# Tuning an antibody Fv against a TIGR02301 family protein

The target is a TIGR02301 family protein from Chromatiaceae, possibly one domain of it.

Target sequence: MRRIGLAAGLLLAAALAQAEPLDEQTGQLLVNAVEAAYALDLFNSRCRSDQSGRRTDNLNKELVSRFRMTVLDVQDDLFPEGYYRDAQARMQRDFLARLRAMGGCDGAKQARLRDELTRRYDTAMGEIAARP

Starting Fv: VH: EVKLHQSGAELVNPGASVKISCKAPGYSSTKNSMEWVKQRPGHGLEWIGEILLGSGETNYNEKFKDKATFTADTSSNTAYMQLSSLTSDDSAVYYCAKGRAQYWGQGTTVTVSS VL: DIELTQSPSSMYASLGERVTITCKASQDIKYELNWFQQKPGKSPKTLIYHSAISQDGVPSRFSGSGSGQDYSLIISSLEFEDMGIYYCLQTYDFPYTFGGGTKLELK

Structure prediction before any mutation:
């Protein structure tokens, strides 16, 4: 007589139900897109007298449509600062330091910085649109 | 849903201070700030300010900078608001909120006796 | 400070009626506007954030719209439990500020 007793008391530990974060790859894409939009908008504001914020606004519409998240939600939830105003302050600080190192707006134009920032933004938007 | 739990009602004397708490669940470490709001009948709602639970950094509405003091205990995910030099004008319901006012606590009634 | 002018301040409506409440900001607030409901003796419940995004668990009859300075909350078909006071709140700039409220009552 052999006892093969697997008393599988499946305790359904109620996982504390919280919204799972996006998978890590998608989360990184959203962070990259927000940074790309911010940098291009800041270049246009500082060096081209264009304070529209159009790239961030366009990204925001895509994020709301596809993920039900705003750009501010991404900054609050997915950026290491954990707070949108600190994330924005860091992005601004990093961009302005880069601009200064290039010799200001004139140096950045000679280095074709706007073309680089535009490519980053367009690539990021394409990667978001390609997500299933 | 983020559930915010506030400390209970307070009955206090004029000139005293009171400290109320708001605890967020530990899994809500995103949306780092905790916000405070005052509601009185006939005066609507007023944003008092916010505190960042991780860093303790604060942003006050200028109207309340000499009335309210925010502190936080990061280990318990709890924010505190102290109201000082209480007068009858401070009698109100005080709410905490999170996520740019997406989530609200149940409120804490403060009554300043005469 | 950004001022929010909410209209109407009070209204009566019948069950099943479409209700529209408006909120006008003193400047462009770039969709950073929430709508919340408060029933007597209860805490606020946010219905809509960022102008048009419904919070989880909010009935589909509630919707928000607007841009720039002009925003609306719409209840497509009023139900008995919708009585209460509705507020708008801007979260564009410090200090955050509230509308004066709209008291919604059944006829």
């Amino acid at each position: 007589m052999r006892r093969i007793g697997l008393a599988a008391g499946l305790l359904l530990a109620a996982a504390l139900a919280q919204a799972e974060p996006l998978d890590e790859q998608t989360g990184q894409l959203l962070v990259n897109a927000v940074e790309a939009a911010y940098a291009l908008d800041l270049f246009n504001s500082r060096c081209r007298s264009d304070q529209s914020g159009r790239r961030t606004d366009n990204l925001n519409k895509e994020l709301v449509s596809r993920f039900r998240m705003t750009v501010l939600d991404v900054q609050d939830d997915l950026f290491p600062e954990g707070y949108y105003r600190d994330a924005q302050a860091r992005m601004q600080r990093d961009f302005l330091a880069r601009l200064r190192a290039m010799g200001g707006c004139d140096g950045a134009k000679q280095a074709r910085l706007r073309d680089e920032l535009t490519r980053r933004y367009d690539t990021a938007m394409g990667e978001i649109a390609a997500r299933p | 849903e983020v559930k915010l739990h506030q400390s209970g009602a307070e009955l206090v004397n004029p000139g005293a201070s009171v400290k109320i708490s708001c605890k967020a669940p530990g899994y809500s470490s995103t949306k780092n700030s905790m916000e405070w709001v005052k509601q009185r009948p006939g005066h609507g709602l007023e944003w008092i300010g916010e505190i960042l639970l991780g860093s303790g950094e604060t942003n006050y509405n200028e109207k309340f900078k000499d009335k309210a003091t925010f502190t936080a205990d990061t280990s318990s995910n709890t924010a505190y608001m102290q109201l000082s030099s209480l007068t009858s004008d401070d009698s109100a319901v005080y709410y905490c909120a999170k996520g740019r006012a997406q989530y609200w606590g149940q409120g804490t009634t403060v009554t300043v006796s005469s | 400070d950004i001022e929010l002018t909410q209209s109407p301040s009070s209204m009566y409506a019948s069950l099943g009626e479409r209700v529209t409440i408006t909120c006008k900001a003193s400047q462009d607030i770039k969709y950073e506007l929430n709508w919340f409901q408060q029933k007597p003796g209860k805490s606020p419940k946010t219905l809509i954030y960022h102008s048009a995004i419904s919070q989880d668990g909010v009935p589909s009859r509630f919707s928000g719209s607007g841009s720039g300075q002009d925003y609306s909350l719409i209840i497509s078909s009023l139900e008995f439990e919708d009585m209460g006071i509705y507020y708008c709140l801007q979260t564009y700039d410090f200090p955050y500020t509230f509308g004066g409220g709209t008291k919604l009552e059944l006829k």

The target site spans helices and loops from Ser52 to Asp86. It includes acidic Asp73, Asp76 and Asp77, basic Arg68 and Arg85, aliphatic Val64 and Leu72, and aromatic Tyr83 and Tyr84.

Binder residues are labelled VH or VL and numbered sequentially along each chain, and unlabelled residues are the target's. Each design is compared with the incumbent, the best so far. All structures and outcomes here are computed predictions, and none comes from an experiment.

## VH R100T

What happens when threonine replaces this CDR-H3 arginine?

Result: Predicted binding is far weaker. VH Arg100 packs against Leu72 and Tyr84 and forms salt bridges with Asp73 and Asp76. Short, neutral threonine probably cannot fill either role, and the variant has no reliable pose. The starting design remains the incumbent.

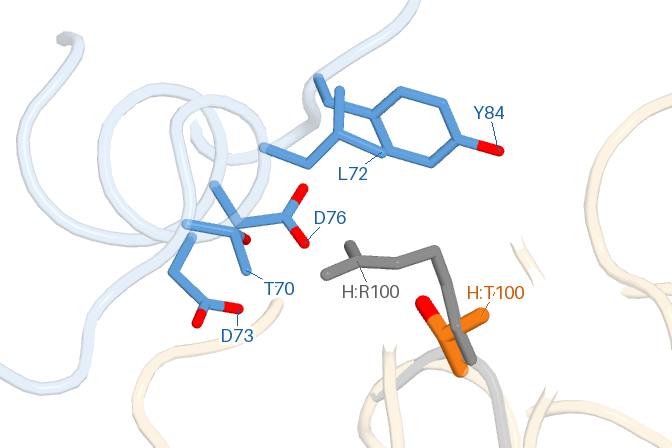
VH R100T is laid onto the earlier pose near Leu72, Asp73, Asp76 and Tyr84, with the old side chain gray, the new one orange and target residues blue. Each close-up shows one of several predicted models, with close polar atoms joined by dashes; the text follows the consensus of the predictions, so the two can differ.

## VL A52V and VL F94L

How does the Fv fare with valine in CDR-L2 and leucine in CDR-L3?

Result: Predicted affinity rises, and this design becomes the incumbent. VL Val52 grazes Val64, where alanine had no steady contact, and VL Leu94 rests on Arg85 as phenylalanine did. The pose shifts: VL Lys30 gains a salt bridge to Asp57, although VL Asp28 also nears that like charge and VL His50 loses its hydrogen bond to Asn60. The new salt bridge may help, but neither mutation can be credited alone.

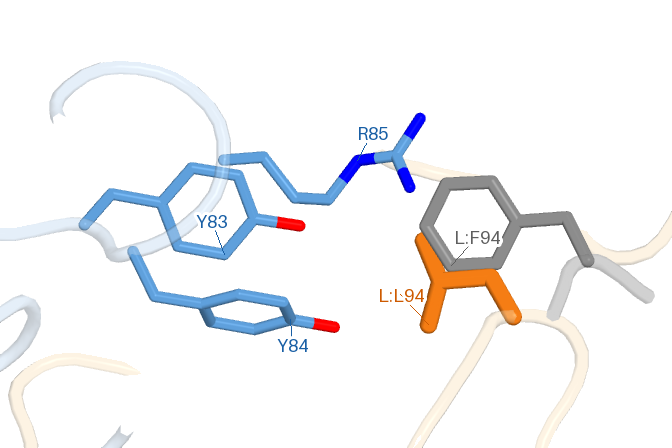
VL F94L is shown with Tyr83, Tyr84 and Arg85.

## VL I53L

Does exchanging this CDR-L2 isoleucine for its isomer matter?

Result: Predicted binding is reduced, so the incumbent stays. VL Ile53 lies against Arg68, while leucine reaches Val64 as well. VL His50 regains its bond to Asn60, but VL Lys30 loses a backbone hydrogen bond with Asn60 and VL Tyr31 leaves Lys61. Different branching may nudge the neighboring loops, though these mixed changes do not clearly explain the loss.

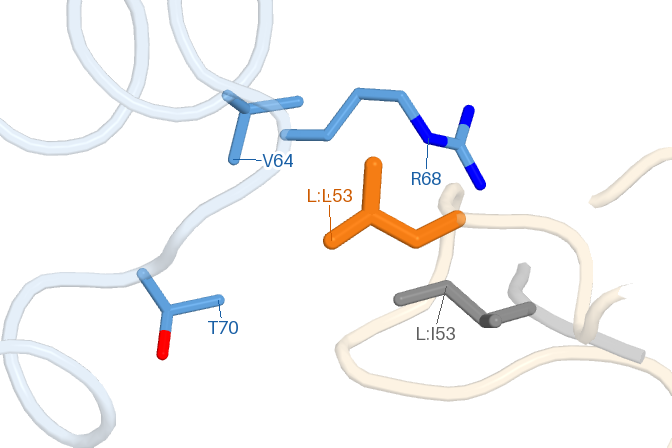
VL I53L is shown with Val64, Arg68 and Thr70.

## VH L52V

What does shortening this CDR-H2 side chain do?

Result: Predicted binding is stronger, and the mutation is carried forward. Both leucine and valine pack against Tyr83. VH Lys31 and VH Asn32 gain backbone hydrogen bonds to Asp76 and Gly82 respectively, while VL Lys30 gives up its packing on Asp57 and its bond with Asn60. The smaller side chain may let CDR-H1 settle closer to the target.

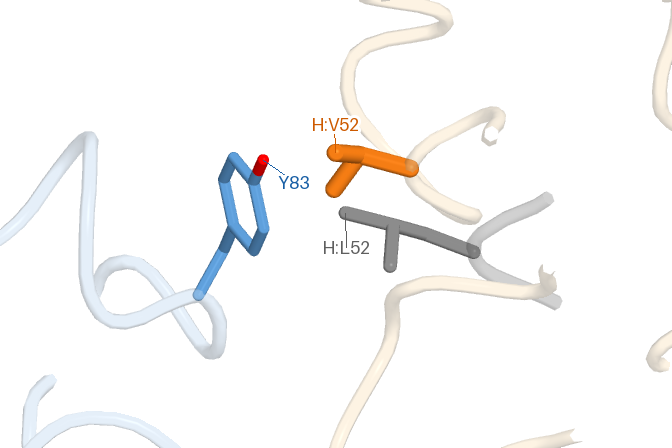
VH L52V is shown beside Tyr83.

## VL E32M and VL L94Y

What follows from methionine in CDR-L1 together with tyrosine in CDR-L3?

Result: Predicted affinity falls sharply, and the incumbent holds. In the incumbent, VL Glu32 only brushes Leu72 and VL Leu94 sits against Arg85. Tyrosine could crowd the latter spot, but no dependable pose emerges to show which mutation is responsible.

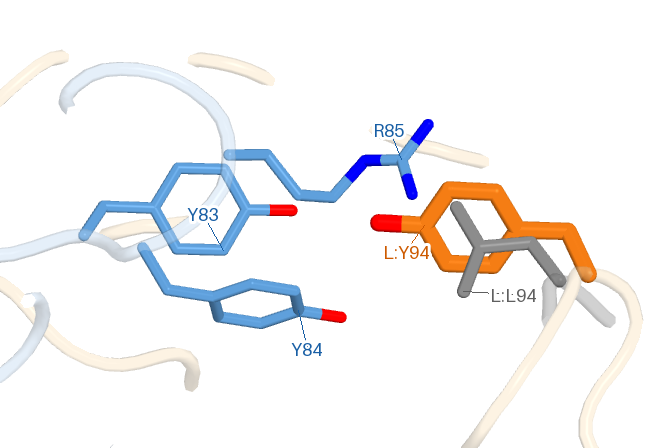
VL L94Y is laid onto the earlier pose near Tyr83, Tyr84 and Arg85.

## VH R100K

How does lysine compare with arginine in CDR-H3?

Result: Predicted binding is greatly reduced, with no trustworthy pose, and arginine stays. Lysine keeps the charge but lacks the flat guanidinium group, which can donate hydrogen bonds in several directions. Taken with the threonine result, this suggests that engaging Asp73 and Asp76 while lying against Leu72 and Tyr84 takes arginine's shape as well as its charge.

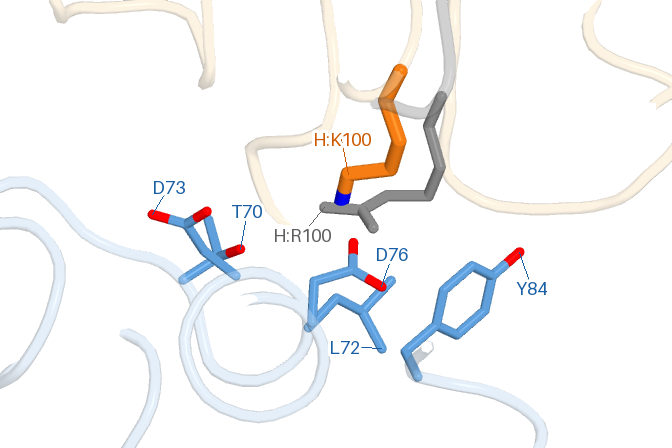
VH R100K is shown with Leu72, Asp73, Asp76 and Tyr84.

## VH E57K and VH R100W

What comes of reversing a CDR-H2 charge while placing tryptophan in CDR-H3?

Result: The pair makes predicted binding much weaker and is dropped. VH Glu57 sits near the like charge of Asp86, so lysine there is chemically plausible. Tryptophan, however, cannot form the salt bridges of VH Arg100. That loss probably dominates, judging by the single mutations at that position, but no reliable pose is found and VH E57K remains unjudged.

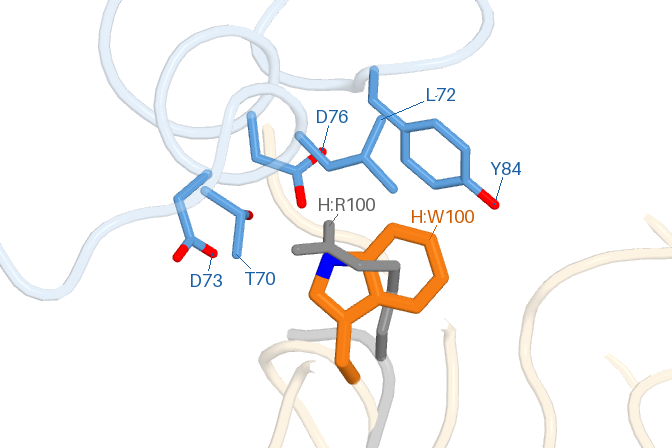
VH R100W is laid onto the earlier pose near Leu72, Asp73, Asp76 and Tyr84.

## VH S33Y and VH R100D

How does the target respond to tyrosine in CDR-H1 and aspartate in CDR-H3?

Result: Predicted affinity drops steeply, leaving the incumbent in place. Aspartate would bring negative charge toward Asp73 and Asp76, where arginine formed salt bridges. Tyrosine would add bulk where the small VH Ser33 meets Tyr83. Losing arginine may be explanation enough, and the pose is too uncertain to reveal tyrosine's effect.

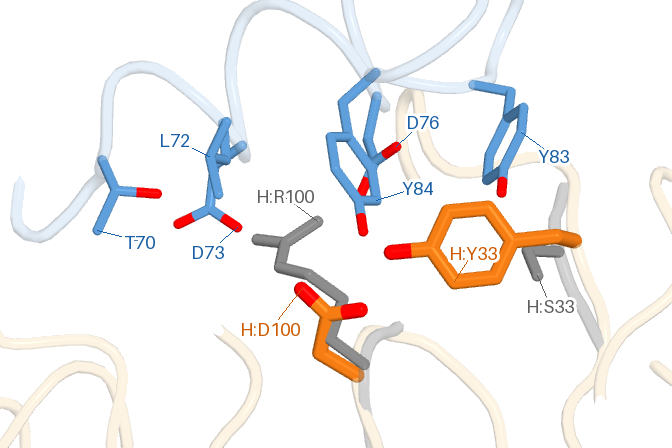
VH R100D and VH S33Y are laid onto the earlier pose near Asp73, Asp76, Tyr83 and Tyr84.

## VH Q102E and VL E32L

What if CDR-H3 gains a glutamate while CDR-L1 trades one for leucine?

Result: Predicted binding is weaker, and neither mutation is kept. VL Leu32 packs against Thr70 and Leu72, more contact than glutamate made, and VL His50 gains hydrogen bonds to Thr70 and Asp73. But VH Glu102 loses glutamine's light touch on Asp73, and VH Arg100 lets go of Leu72 and its Asp73 salt bridge. Repulsion between the new acid and Asp73 is a possible cause, though it is not isolated.

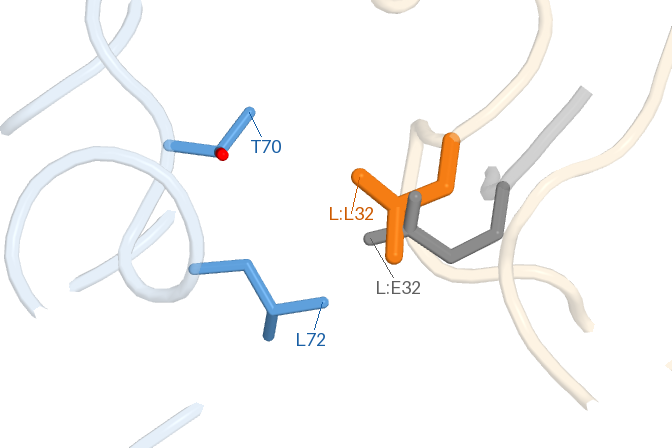
VL E32L is shown with Thr70 and Leu72.

## VH N32W and VL L94F

What is the effect of tryptophan in CDR-H1, with phenylalanine back in CDR-L3?

Result: Predicted binding is sharply reduced, and the incumbent stands. VH Asn32 packs against Gly82 and shares a backbone hydrogen bond with it, whereas tryptophan hardly reaches it. VH Thr30 leaves Asp77, and VH Lys31 loses its bonds to Asp73 and Asp76 while moving against Gly82. VL Phe94 keeps leucine's contact with Arg85. The bulky indole may displace CDR-H1, but either mutation could contribute.

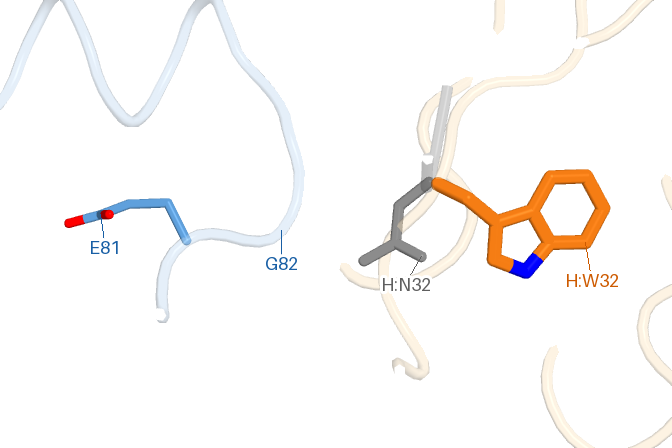
VH N32W is shown with Glu81 and Gly82.

## VL E32D and VL H50M

How do a shorter acid in CDR-L1 and methionine in CDR-L2 fare together?

Result: Predicted affinity falls a long way, so both are discarded. VL Asp32 packs against Leu72, which glutamate only grazed. VL Met50 keeps the Thr70 contact but not the hydrogen bond that histidine makes to Asn60 in the incumbent. VH Thr30 and VH Lys31 again lose contacts with Asp73, Asp76 and Asp77. The local changes do not readily explain these distant losses.

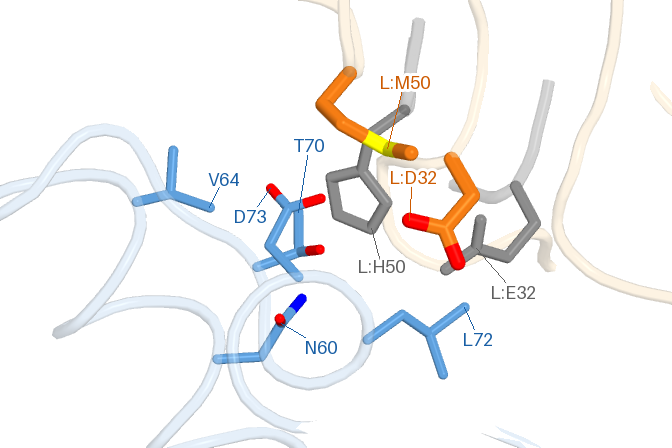
VL H50M and VL E32D are shown with Asn60, Thr70, Leu72 and Asp73.

## VL K30E and VL L94F

What happens when a CDR-L1 charge reversal accompanies phenylalanine in CDR-L3?

Result: Predicted binding is far weaker, and the incumbent is retained. VL Lys30 forms a salt bridge with Asp57, whereas glutamate, presumably repelled, finds no steady partner. VL Phe94 still meets Arg85, but the pose shifts and CDR-H1 loses contacts with Asp76 and Asp77. The charge reversal is a reasonable suspect, although phenylalanine may share the blame.

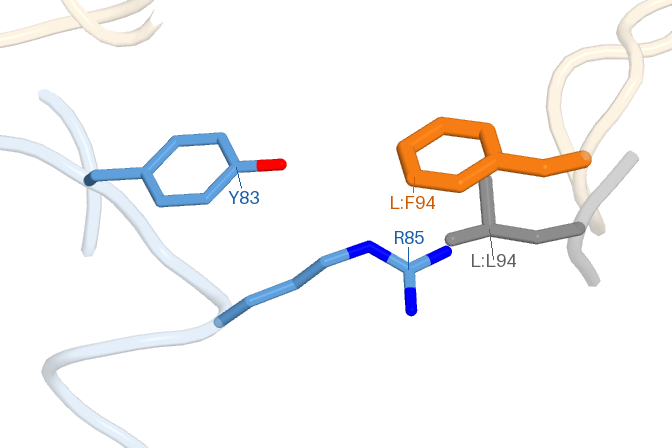
VL L94F is shown with Tyr83 and Arg85.

## VL I53D

What does aspartate do in place of this CDR-L2 isoleucine?

Result: Predicted affinity is much lower, no credible pose is found, and isoleucine stays. In the incumbent, VL Ile53 packs against both Val64 and Arg68. Aspartate might seem a partner for arginine, but it removes the nonpolar surface. Since leucine also falls short, the position appears to favor both hydrophobicity and isoleucine's particular shape.

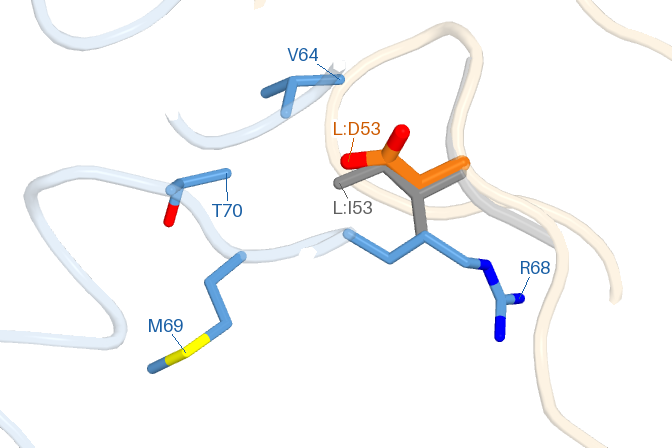
VL I53D is laid onto the earlier pose near Val64, Arg68, Met69 and Thr70.

## VH S33A and VL E32Y

What results from alanine in CDR-H1 paired with tyrosine in CDR-L1?

Result: Predicted binding is improved, making this the new incumbent. VH Ala33 retains serine's packing on Tyr83, and VL Tyr32 lies against Leu72, which glutamate scarcely reached. VL Tyr49 gains contact with Thr70, while the VH Lys31 backbone bond to Asp76 and a salt bridge from VL Asp56 to Arg68 are lost. Tyrosine's ring plausibly suits Leu72, but leucine and aspartate also packed there in losing designs, and neither mutation is tested alone.

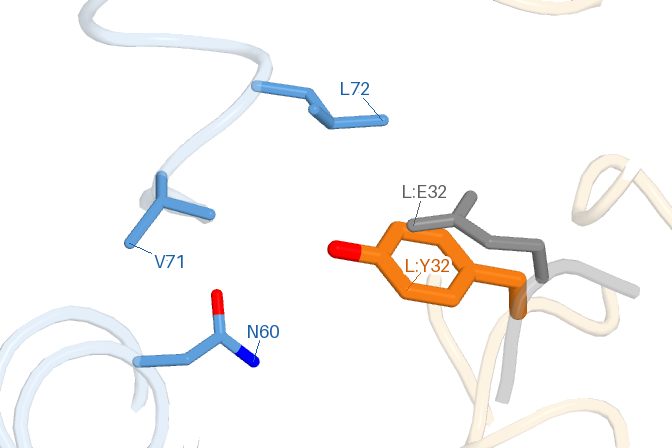
VL E32Y is shown with Asn60, Val71 and Leu72.

## The final design

The best design carries VH S33A and L52V with VL E32Y, A52V and F94L. Its predicted binding is far stronger than that of the starting Fv, and its interface is modelled with confidence.

Final Fv: VH: EVKLHQSGAELVNPGASVKISCKAPGYSSTKNAMEWVKQRPGHGLEWIGEIVLGSGETNYNEKFKDKATFTADTSSNTAYMQLSSLTSDDSAVYYCAKGRAQYWGQGTTVTVSS VL: DIELTQSPSSMYASLGERVTITCKASQDIKYYLNWFQQKPGKSPKTLIYHSVISQDGVPSRFSGSGSGQDYSLIISSLEFEDMGIYYCLQTYDLPYTFGGGTKLELK

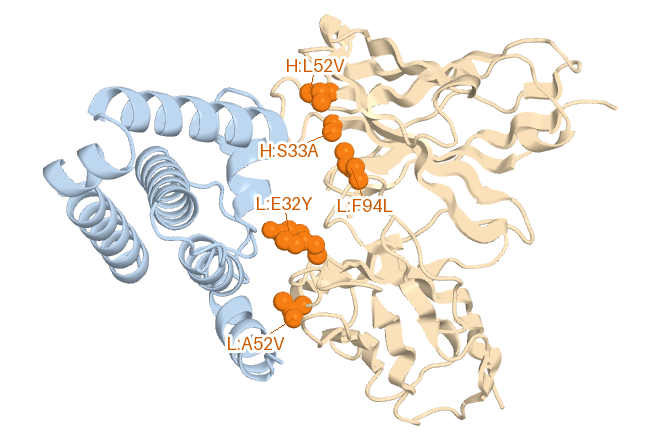
The whole final complex shows the target in pale blue, the binder in pale orange and side chains that differ from the start as orange spheres.

## What this target wants

The predictions favor positive charge facing the target's aspartates. The clearest case is VH Arg100, which bridges Asp73 and Asp76 while packing against Leu72 and Tyr84, and which even lysine cannot replace. VH Lys31 pairs with Asp73 and Asp77, and VL Lys30 with Asp57.

Around Tyr83, they favor compact side chains: valine at VH 52 and, less certainly, alanine at VH 33. Hydrogen bonds run from VH Glu50 and VH Asn59 to Tyr83, from VH Asn32 to Gly82 and from VL Tyr96 to Tyr84.

On the VL side, they favor isoleucine at 53 against Val64 and Arg68. Tyrosine at 32 against Leu72, histidine at 50 beside Asn60 and Thr70, valine at 52 and leucine at 94 are supported only by paired mutations.

The predictions argue most directly against replacing VH Arg100 or VL Ile53. More tentatively, they disfavor acids at VH 102 and VL 30, and aromatic bulk at VH 32, VH 33 and VL 94.